The target is an acyl carrier protein from Nocardioides.

Target sequence: MTENGRERIERILVQEWSELLPEATVEPSSNIFALGAHSLMIGRIASRCRARHGIDLEFAAFFELPVIRDLARSAAERAAAS

Starting nanobody binder, numbered sequentially along the chain: EVQLVESGGGVVQPGGSLRLSCAASGSISSINVTAWYRQAPGKQRELVALIFDENLIWSADSVKGRFTISRVNAKDTVYLQMNSLRPEDTALYYCYMKDIRPGTVDKYWGQGTLVTVSS

Structure prediction before any mutation:
Amino acid sequence: MTENGRERIERILVQEWSELLPEATVEPSSNIFALGAHSLMIGRIASRCRARHGIDLEFAAFFELPVIRDLARSAAERAAAS
Amino acid sequence: EVQLVESGGGVVQPGGSLRLSCAASGSISSINVTAWYRQAPGKQRELVALIFDENLIWSADSVKGRFTISRVNAKDTVYLQMNSLRPEDTALYYCYMKDIRPGTVDKYWGQGTLVTVSS
Repeated sequence: MTENGRERIERILVQEWSELLPEATVEPSSNIFALGAHSLMIGRIASRCRARHGIDLEFAAFFELPVIRDLARSAAERAAAS
Repeated sequence: EVQLVESGGGVVQPGGSLRLSCAASGSISSINVTAWYRQAPGKQRELVALIFDENLIWSADSVKGRFTISRVNAKDTVYLQMNSLRPEDTALYYCYMKDIRPGTVDKYWGQGTLVTVSS
């Protein structure tokens, strides 16, 4: 397992959420629901991650792992196992 | 003390349908996620379907197209319509309700209702 894979996904999520929440400070420790994420934003993030970066994220994962760092770790583990 | 009460489970043939329901026994002030989980014997509990903020309805790939979650706002009653049931859907089904906002501890589980799909 590579730290680069987790760190890459983490950076991408921070970038994509920052674009949708321009008034917020988005960090790896951020909880997206504390930042005000709603269902349409989650859909857009999932779509952009797939289209722009080749990262597949299920909607359920955002709800089970709402902290960006935790989601990135889980996504990196899933990608390595497939 | 709020309790979630599930009902509607039972024994059904493959290809059959069931409708599960879940109601809260008291007042729940701040719930924005409602969901159904299931646990088959010897397996971990898994998320089956959820509703977030009235606009997002999601279901797991294993049940997509067959199961539909819905909510009746007037009574905070949640339903799971289960169609085209298969033996692998056999499980104890749990209702779950949560306030997803940070700093809250409000989450509620039902005791479960058993669904058995067999000939």

All structures and binding outcomes here are computational predictions, and none has been measured.

## Design 1: positions 58 and 102

The binder changes W to L at position 58 in CDR2 and P to I at position 102 in CDR3. Predicted affinity is about the same, so the starting sequence remains the template, the best design so far.

L58 keeps tryptophan's packing on target F59 and A60 and adds F63, but cannot hydrogen bond to target E58. P102 rests on target N31 and A34, whereas I102 only grazes N31. The pose shifts, giving binder I100 new contacts while binder L47 and F52 lose some, so gains and losses may cancel.

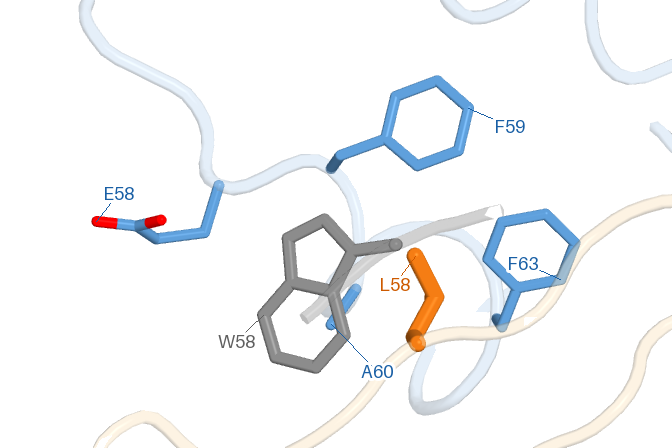
W to L at position 58 beside target E58, F59, A60 and F63, with the old side chain gray, the new one orange and target residues blue. Only one of the repeated predictions is pictured each time, with dashes for its possible hydrogen bonds; the description keeps to bonds found in a majority of the models.

## Design 2: positions 52, 53 and 56

Three CDR2 changes come together: F to V at position 52, D to G at position 53 and L to I at position 56. The result is far inferior by the score.

In the template, F52 packs against target F33, H38, S39 and F63, D53 hydrogen bonds to S39, and L56 covers S39, F59 and F63. The variant has no reliable pose. Disturbing three contacts around S39 at once may be too much.

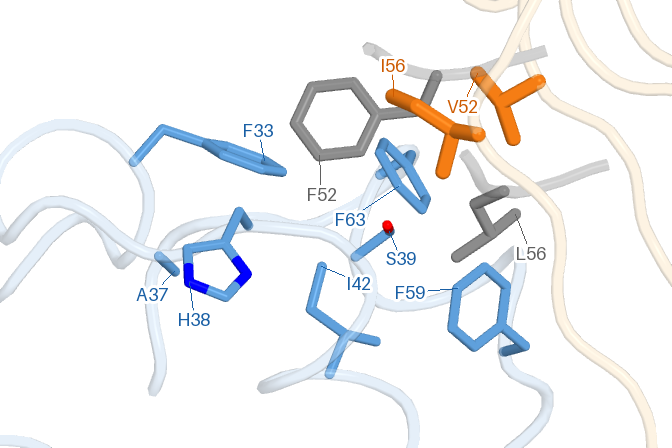
F to V at position 52 and L to I at position 56, with target F33, H38, S39, F59 and F63.

## Design 3: positions 52 and 53

With F to L at position 52 and D to G at position 53, predicted affinity is much lower.

No binding mode is predicted with confidence, even with binder L56 intact. Glycine removes the carboxylate that can accept hydrogen bonds from target S39, and leucine offers no polar substitute. That is a plausible cause, though the loss of the F52 ring may also matter.

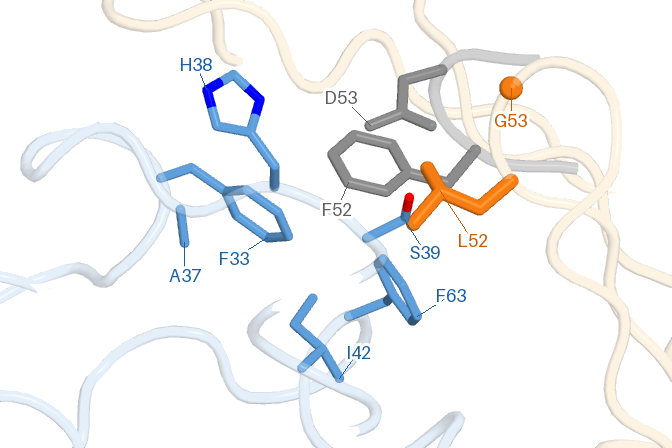
F to L at position 52 and D to G at position 53, with target F33, H38, S39 and F63.

## Design 4: positions 55 and 58

Changing N to P at position 55 and W to L at position 58 is computed to be strongly unfavorable.

Binder N55 only brushes target S39, and the variant's placement is uncertain. Since L58 is tolerated in design 1, suspicion falls on proline, which restricts the backbone and could distort CDR2.

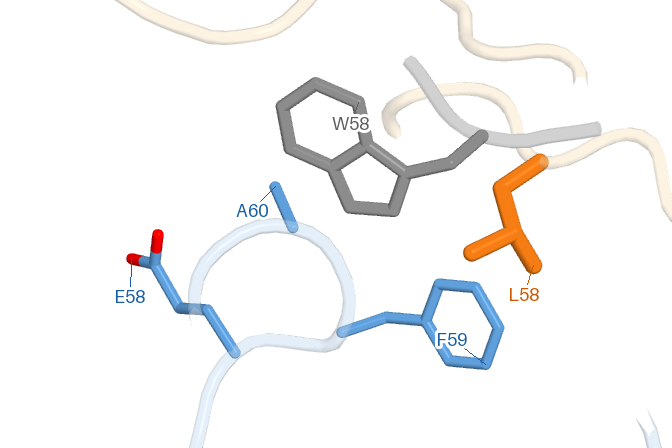
W to L at position 58, with target E58, F59 and A60.

## Design 5: positions 50 and 102

This design changes L to W at position 50 in CDR2 and P to S at position 102. It is inferior to the template by the score.

Binder L50 lies against target F63, and P102 against target N31 and A34. The new pose is too uncertain to read, but tryptophan may crowd F63, and serine offers less nonpolar surface than proline.

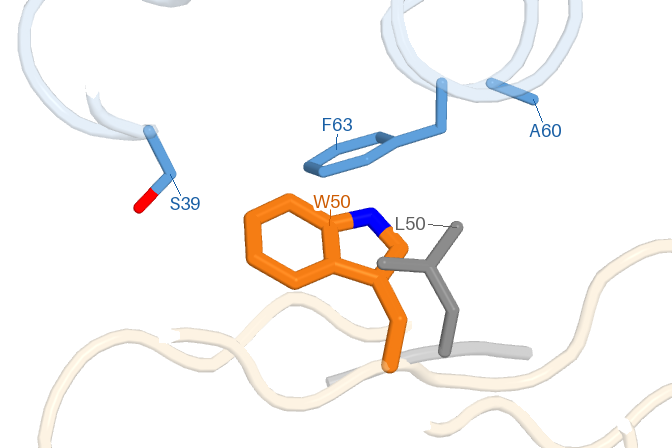
L to W at position 50, with target S39, A60 and F63.

## Design 6: positions 55 and 56

Here the changes are N to D at position 55 and L to Y at position 56. Predicted affinity is far lower.

The design adds a negative charge beside the binder's acidic D53 and E54, and puts a hydroxyl-bearing ring where L56 meets target S39, F59 and F63. Either could unsettle the loop, and no dependable pose emerges to separate them.

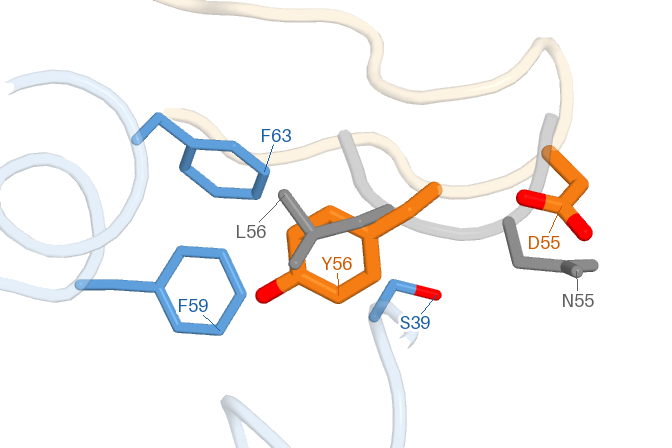
N to D at position 55 and L to Y at position 56, with target S39, F59 and F63.

## Design 7: positions 50 and 52

L to F at position 50 and F to L at position 52 give a design that is far inferior by the score.

Both original residues touch target F63. Swapping them preserves composition, yet the complex is no longer confidently modelled. Where the bulk sits evidently matters, and, as in design 5, a ring at position 50 may be too large.

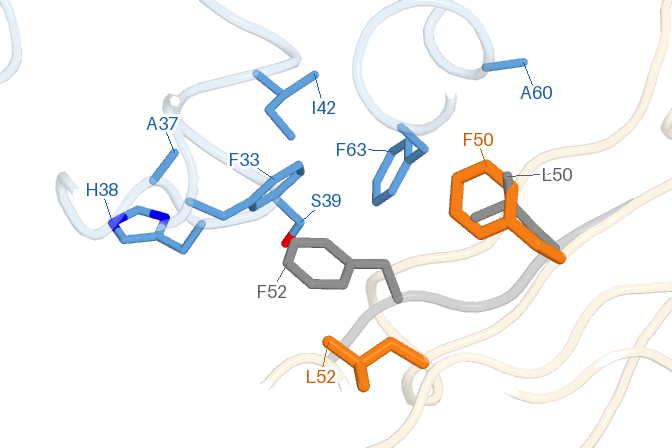
L to F at position 50 and F to L at position 52, laid onto the template's pose, with target F33, H38, S39 and F63.

## Design 8: positions 56, 58 and 100

The changes are L to K at position 56, W to F at position 58 and, in CDR3, I to V at position 100. Together they are computed to be unfavorable.

Lysine brings a charge to where L56 packs on target F59 and F63. Phenylalanine cannot make the hydrogen bond to target E58, and valine shortens the side chain touching target F33. With the pose unresolved, these remain possible causes only.

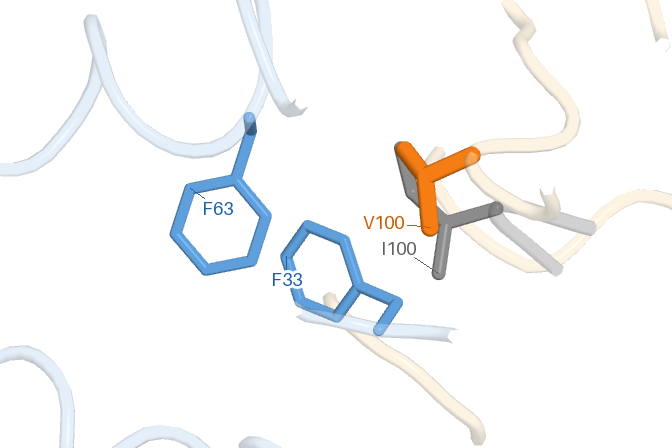
I to V at position 100, with target F33 and F63.

## Design 9: positions 53 and 56

After D to S at position 53 and L to Y at position 56, predicted affinity is much lower.

Serine is shorter than aspartate and uncharged, so it may not reproduce the hydrogen bonds to target S39. However, binder Y56 also appears in design 6, which likewise lacks a trustworthy pose, so serine need not be responsible.

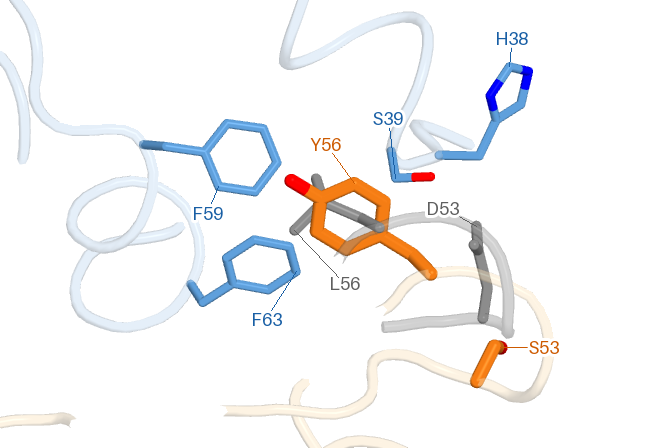
D to S at position 53 and L to Y at position 56, with target H38, S39, F59 and F63.

## Design 10: positions 33 and 50

The binder changes V to I at position 33 in CDR1 and L to V at position 50. This design is far superior by the score and becomes the template.

Both old residues contact only target F63. Now I33 also reaches target F33, and V50 also reaches target F59. The pose shifts: F63 leaves binder F52 and L56 and settles against binder A35, Y37 and L47. Binder D61 also no longer sits near the like charge of target E58. The smaller valine plausibly makes room for F63 while the longer isoleucine extends the packing, although neither is tested alone.

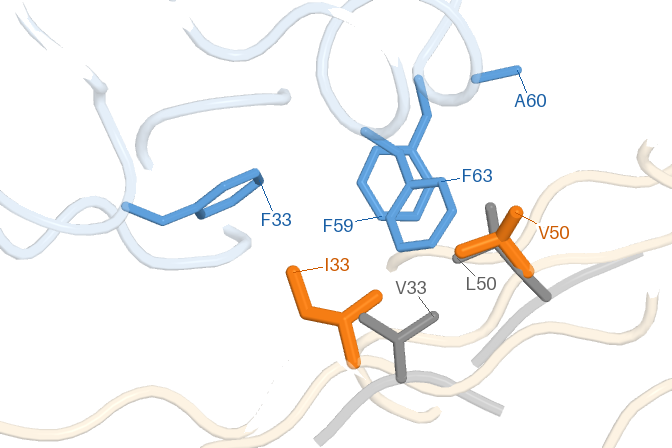
V to I at position 33 and L to V at position 50, with target F33, F59, A60 and F63.

## Design 11: positions 35 and 103

Changing A to R at position 35 in CDR1 and G to L at position 103 in CDR3 is computed to be highly unfavorable.

Binder A35 now lines the space holding target F63, where a long, charged arginine probably does not fit. G103 only skims target A34, but replacing it could restrict the loop. The prediction offers no firm pose.

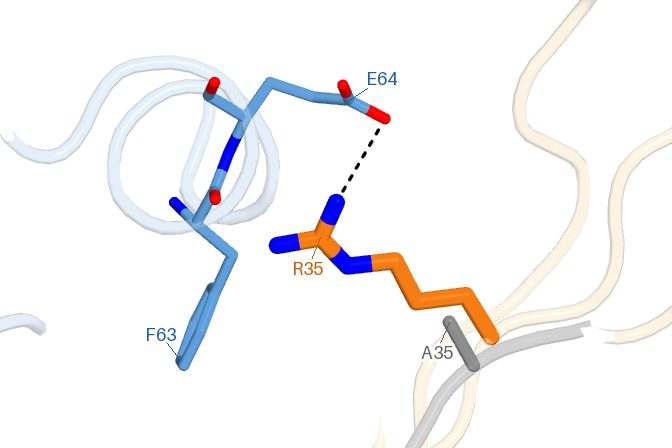
A to R at position 35, with target F63 and E64.

## Design 12: positions 33, 56 and 105

This design combines I to L at position 33, L to K at position 56 and, in CDR3, V to I at position 105. Predicted affinity is far lower.

L33 keeps target F63 but loses target F33, as does I105. K56 trades leucine's packing on target S39, I42 and F59 for H38. Binder A35 and Y37 also lose F63. Target E64 gains a hydrogen bond from binder Y96 and a salt bridge with binder K107, but these apparently cannot replace the nonpolar packing.

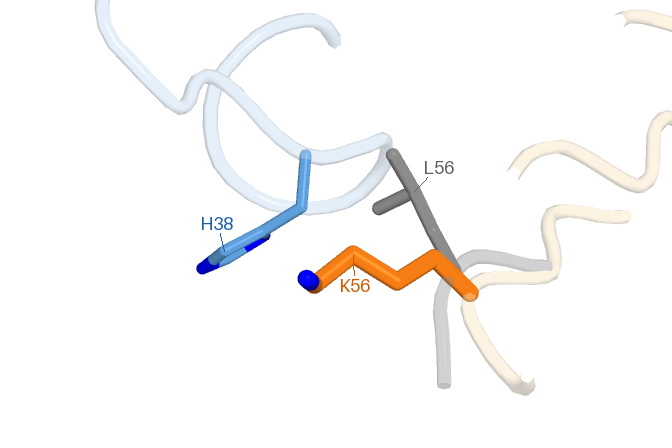
L to K at position 56, with the old binder laid onto the new pose, beside target H38.

## Design 13: positions 53 and 56

D to L at position 53 with L to F at position 56 is far inferior by the score.

Leucine's side chain cannot make the hydrogen bond that D53 forms with target S39, while phenylalanine adds bulk near target I42 and F59. The binder has no convincing placement. Every replacement of D53 accompanies a large loss, which suggests that it matters, though it never changes alone.

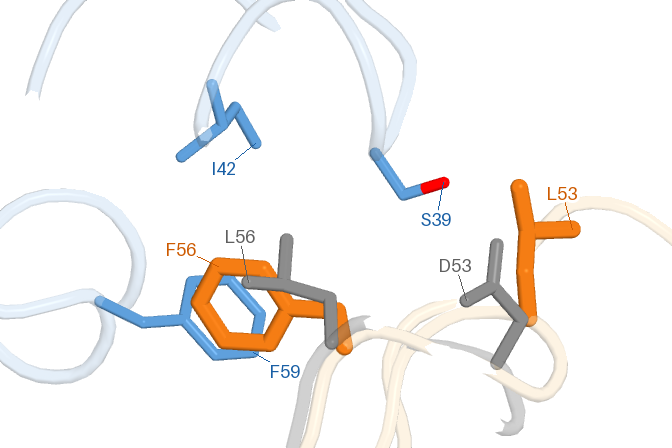
D to L at position 53 and L to F at position 56, laid onto the template's pose, with target S39, I42 and F59.

## Design 14: positions 50 and 57

The changes are V to L at position 50, restoring the original residue, and I to K at position 57 in CDR2. Predicted affinity is much lower.

L50 keeps target F63 but touches A60 instead of F59, and binder F52 loses F59 too. Position 57 has no stable target contact before or after. This supports a preference for valine at position 50, although lysine could act indirectly.

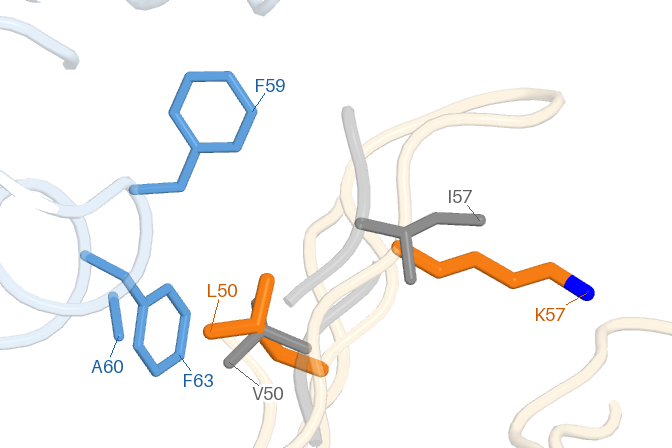
V to L at position 50 and I to K at position 57, with target F59, A60 and F63.

## Design 15: positions 50, 52 and 56

V to Y at position 50, F to W at position 52 and L to F at position 56 are together computed to be strongly unfavorable.

All three template residues pack on target F59, and each is replaced by something larger. Crowding is a reasonable inference, particularly given the other rings tried at position 50, but there is no credible pose to confirm it.

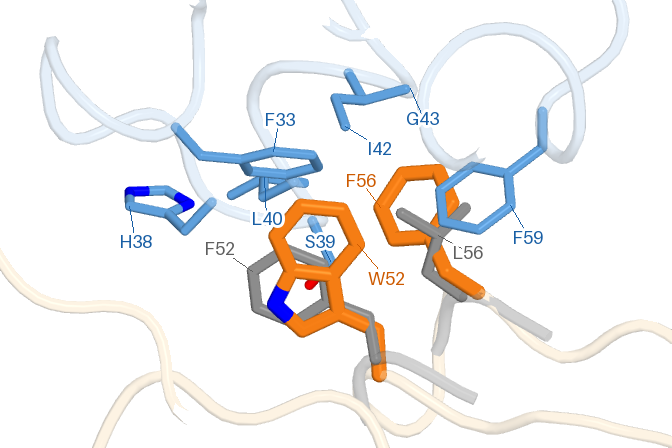
F to W at position 52 and L to F at position 56, with target F33, H38, S39, I42 and F59.

## Design 16: positions 52 and 56

With F to G at position 52 and L to Y at position 56, the design is far inferior by the score.

F52 spans target F33, H38, S39, I42 and F59, whereas glycine scarcely reaches S39. Y56 keeps S39 and F59 but loses I42. Binder D53 gains contacts with target H38 and the S39 backbone, and binder E54 with target L40. These seem too little to offset an emptied position 52.

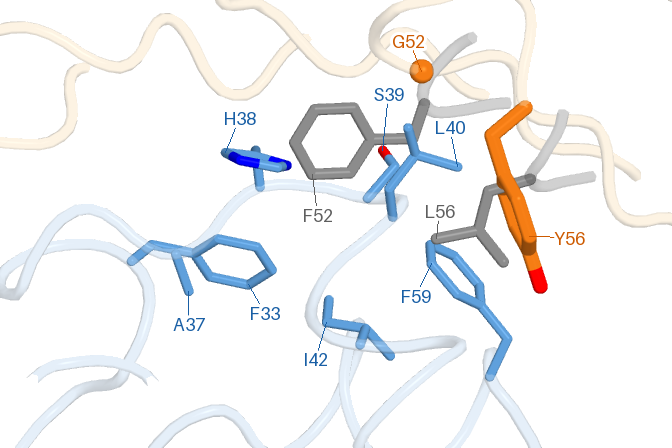
F to G at position 52 and L to Y at position 56, with target F33, H38, S39, I42 and F59.

## Design 17: positions 52, 56 and 102

The binder changes F to E at position 52, L to F at position 56 and P to R at position 102. Predicted affinity is higher, and this design becomes the template.

E52 gives up the ring's broad packing but hydrogen bonds to both the side chain and backbone of target S39, which none of the earlier side chains tried here can do. F56 keeps target S39 and F59 and exchanges I42 for L40. Neither residue at position 102 contacts the target steadily. Since F56 also appears in designs 13 and 15, its value may depend on polar neighbors at positions 52 and 53.

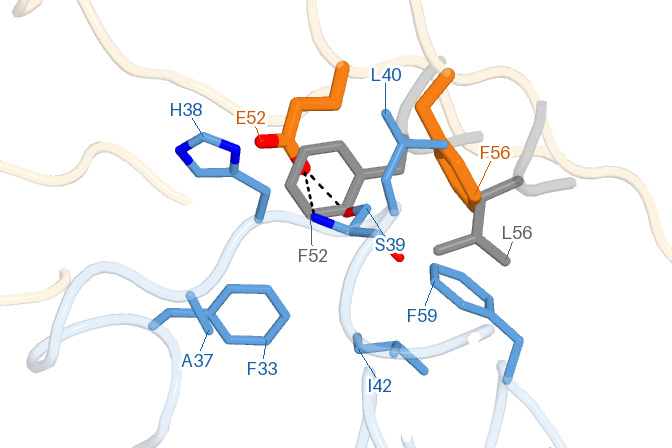
F to E at position 52 and L to F at position 56, with target H38, S39, L40, I42 and F59.

## Design 18: positions 33 and 35

Changing I to E at position 33 and A to R at position 35 is computed to be very unfavorable.

Binder I33 packs on target F33 and F63, and A35 on F63. No well-defined complex results. Burying charges against these rings probably costs hydration without supplying a polar partner on the target like the one binder E52 finds in S39.

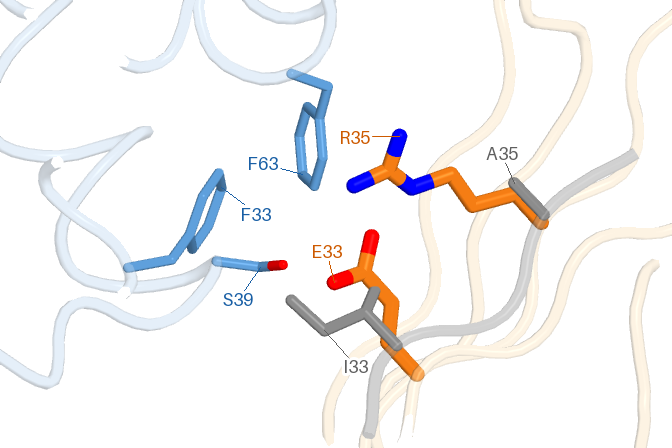
I to E at position 33 and A to R at position 35, with target F33, S39 and F63.

## Design 19: positions 31 and 99

The changes are I to N at position 31 in CDR1 and D to L at position 99 in CDR3. The design is superior by the score and becomes the template.

Neither position holds a steady target contact before or after, although binder D53 gains a hydrogen bond to target H38. The contacts do not explain the improvement well, and an indirect effect on loop shape is possible.

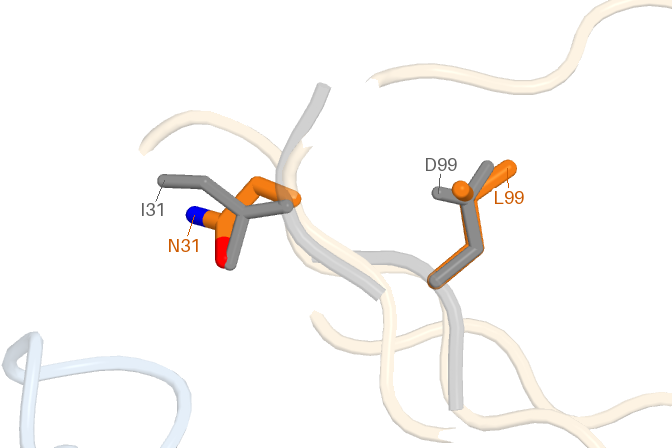
I to N at position 31 and D to L at position 99, with no target residue close enough to be drawn.

## The overall best design

Design 19 carries forward the changes from designs 10 and 17. Its modelled interface is confident, and its predicted affinity is far higher than at the start.

Final sequence: EVQLVESGGGVVQPGGSLRLSCAASGSISSNNITAWYRQAPGKQRELVAVIEDENFIWSADSVKGRFTISRVNAKDTVYLQMNSLRPEDTALYYCYMKLIRRGTVDKYWGQGTLVTVSS

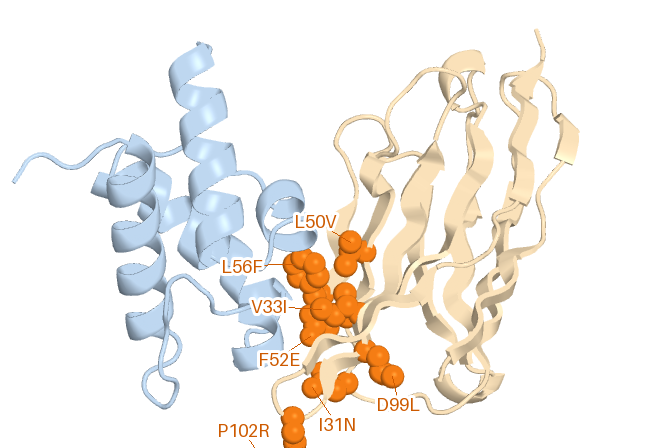
The whole final complex, with the target pale blue, the binder pale orange and side chains that differ from the start as orange spheres.

## What the target wants from a binder

The predictions favor a close, largely nonpolar fit around the target's helical residues F33, F59 and F63. Binder I33, A35, Y37, L47, V50, Y96 and K98 surround F63, with isoleucine favored at position 33 and small side chains at 35 and 50. Binder I33, K98, I100 and V105 cover target F33, while L47, V50, F56 and W58 cover F59.

Beside this patch, the predictions favor hydrogen-bonding groups: binder E52 for target S39, D53 for target H38, and Y37 for target E64. Phenylalanine at position 56 is favored in company with the acidic pair.

They disfavor designs with rings at position 50, charges at 33 or 35, lysine or tyrosine at 56, glycine at 52, or a replacement for D53. Because every design makes several changes, these preferences are best supported as combinations.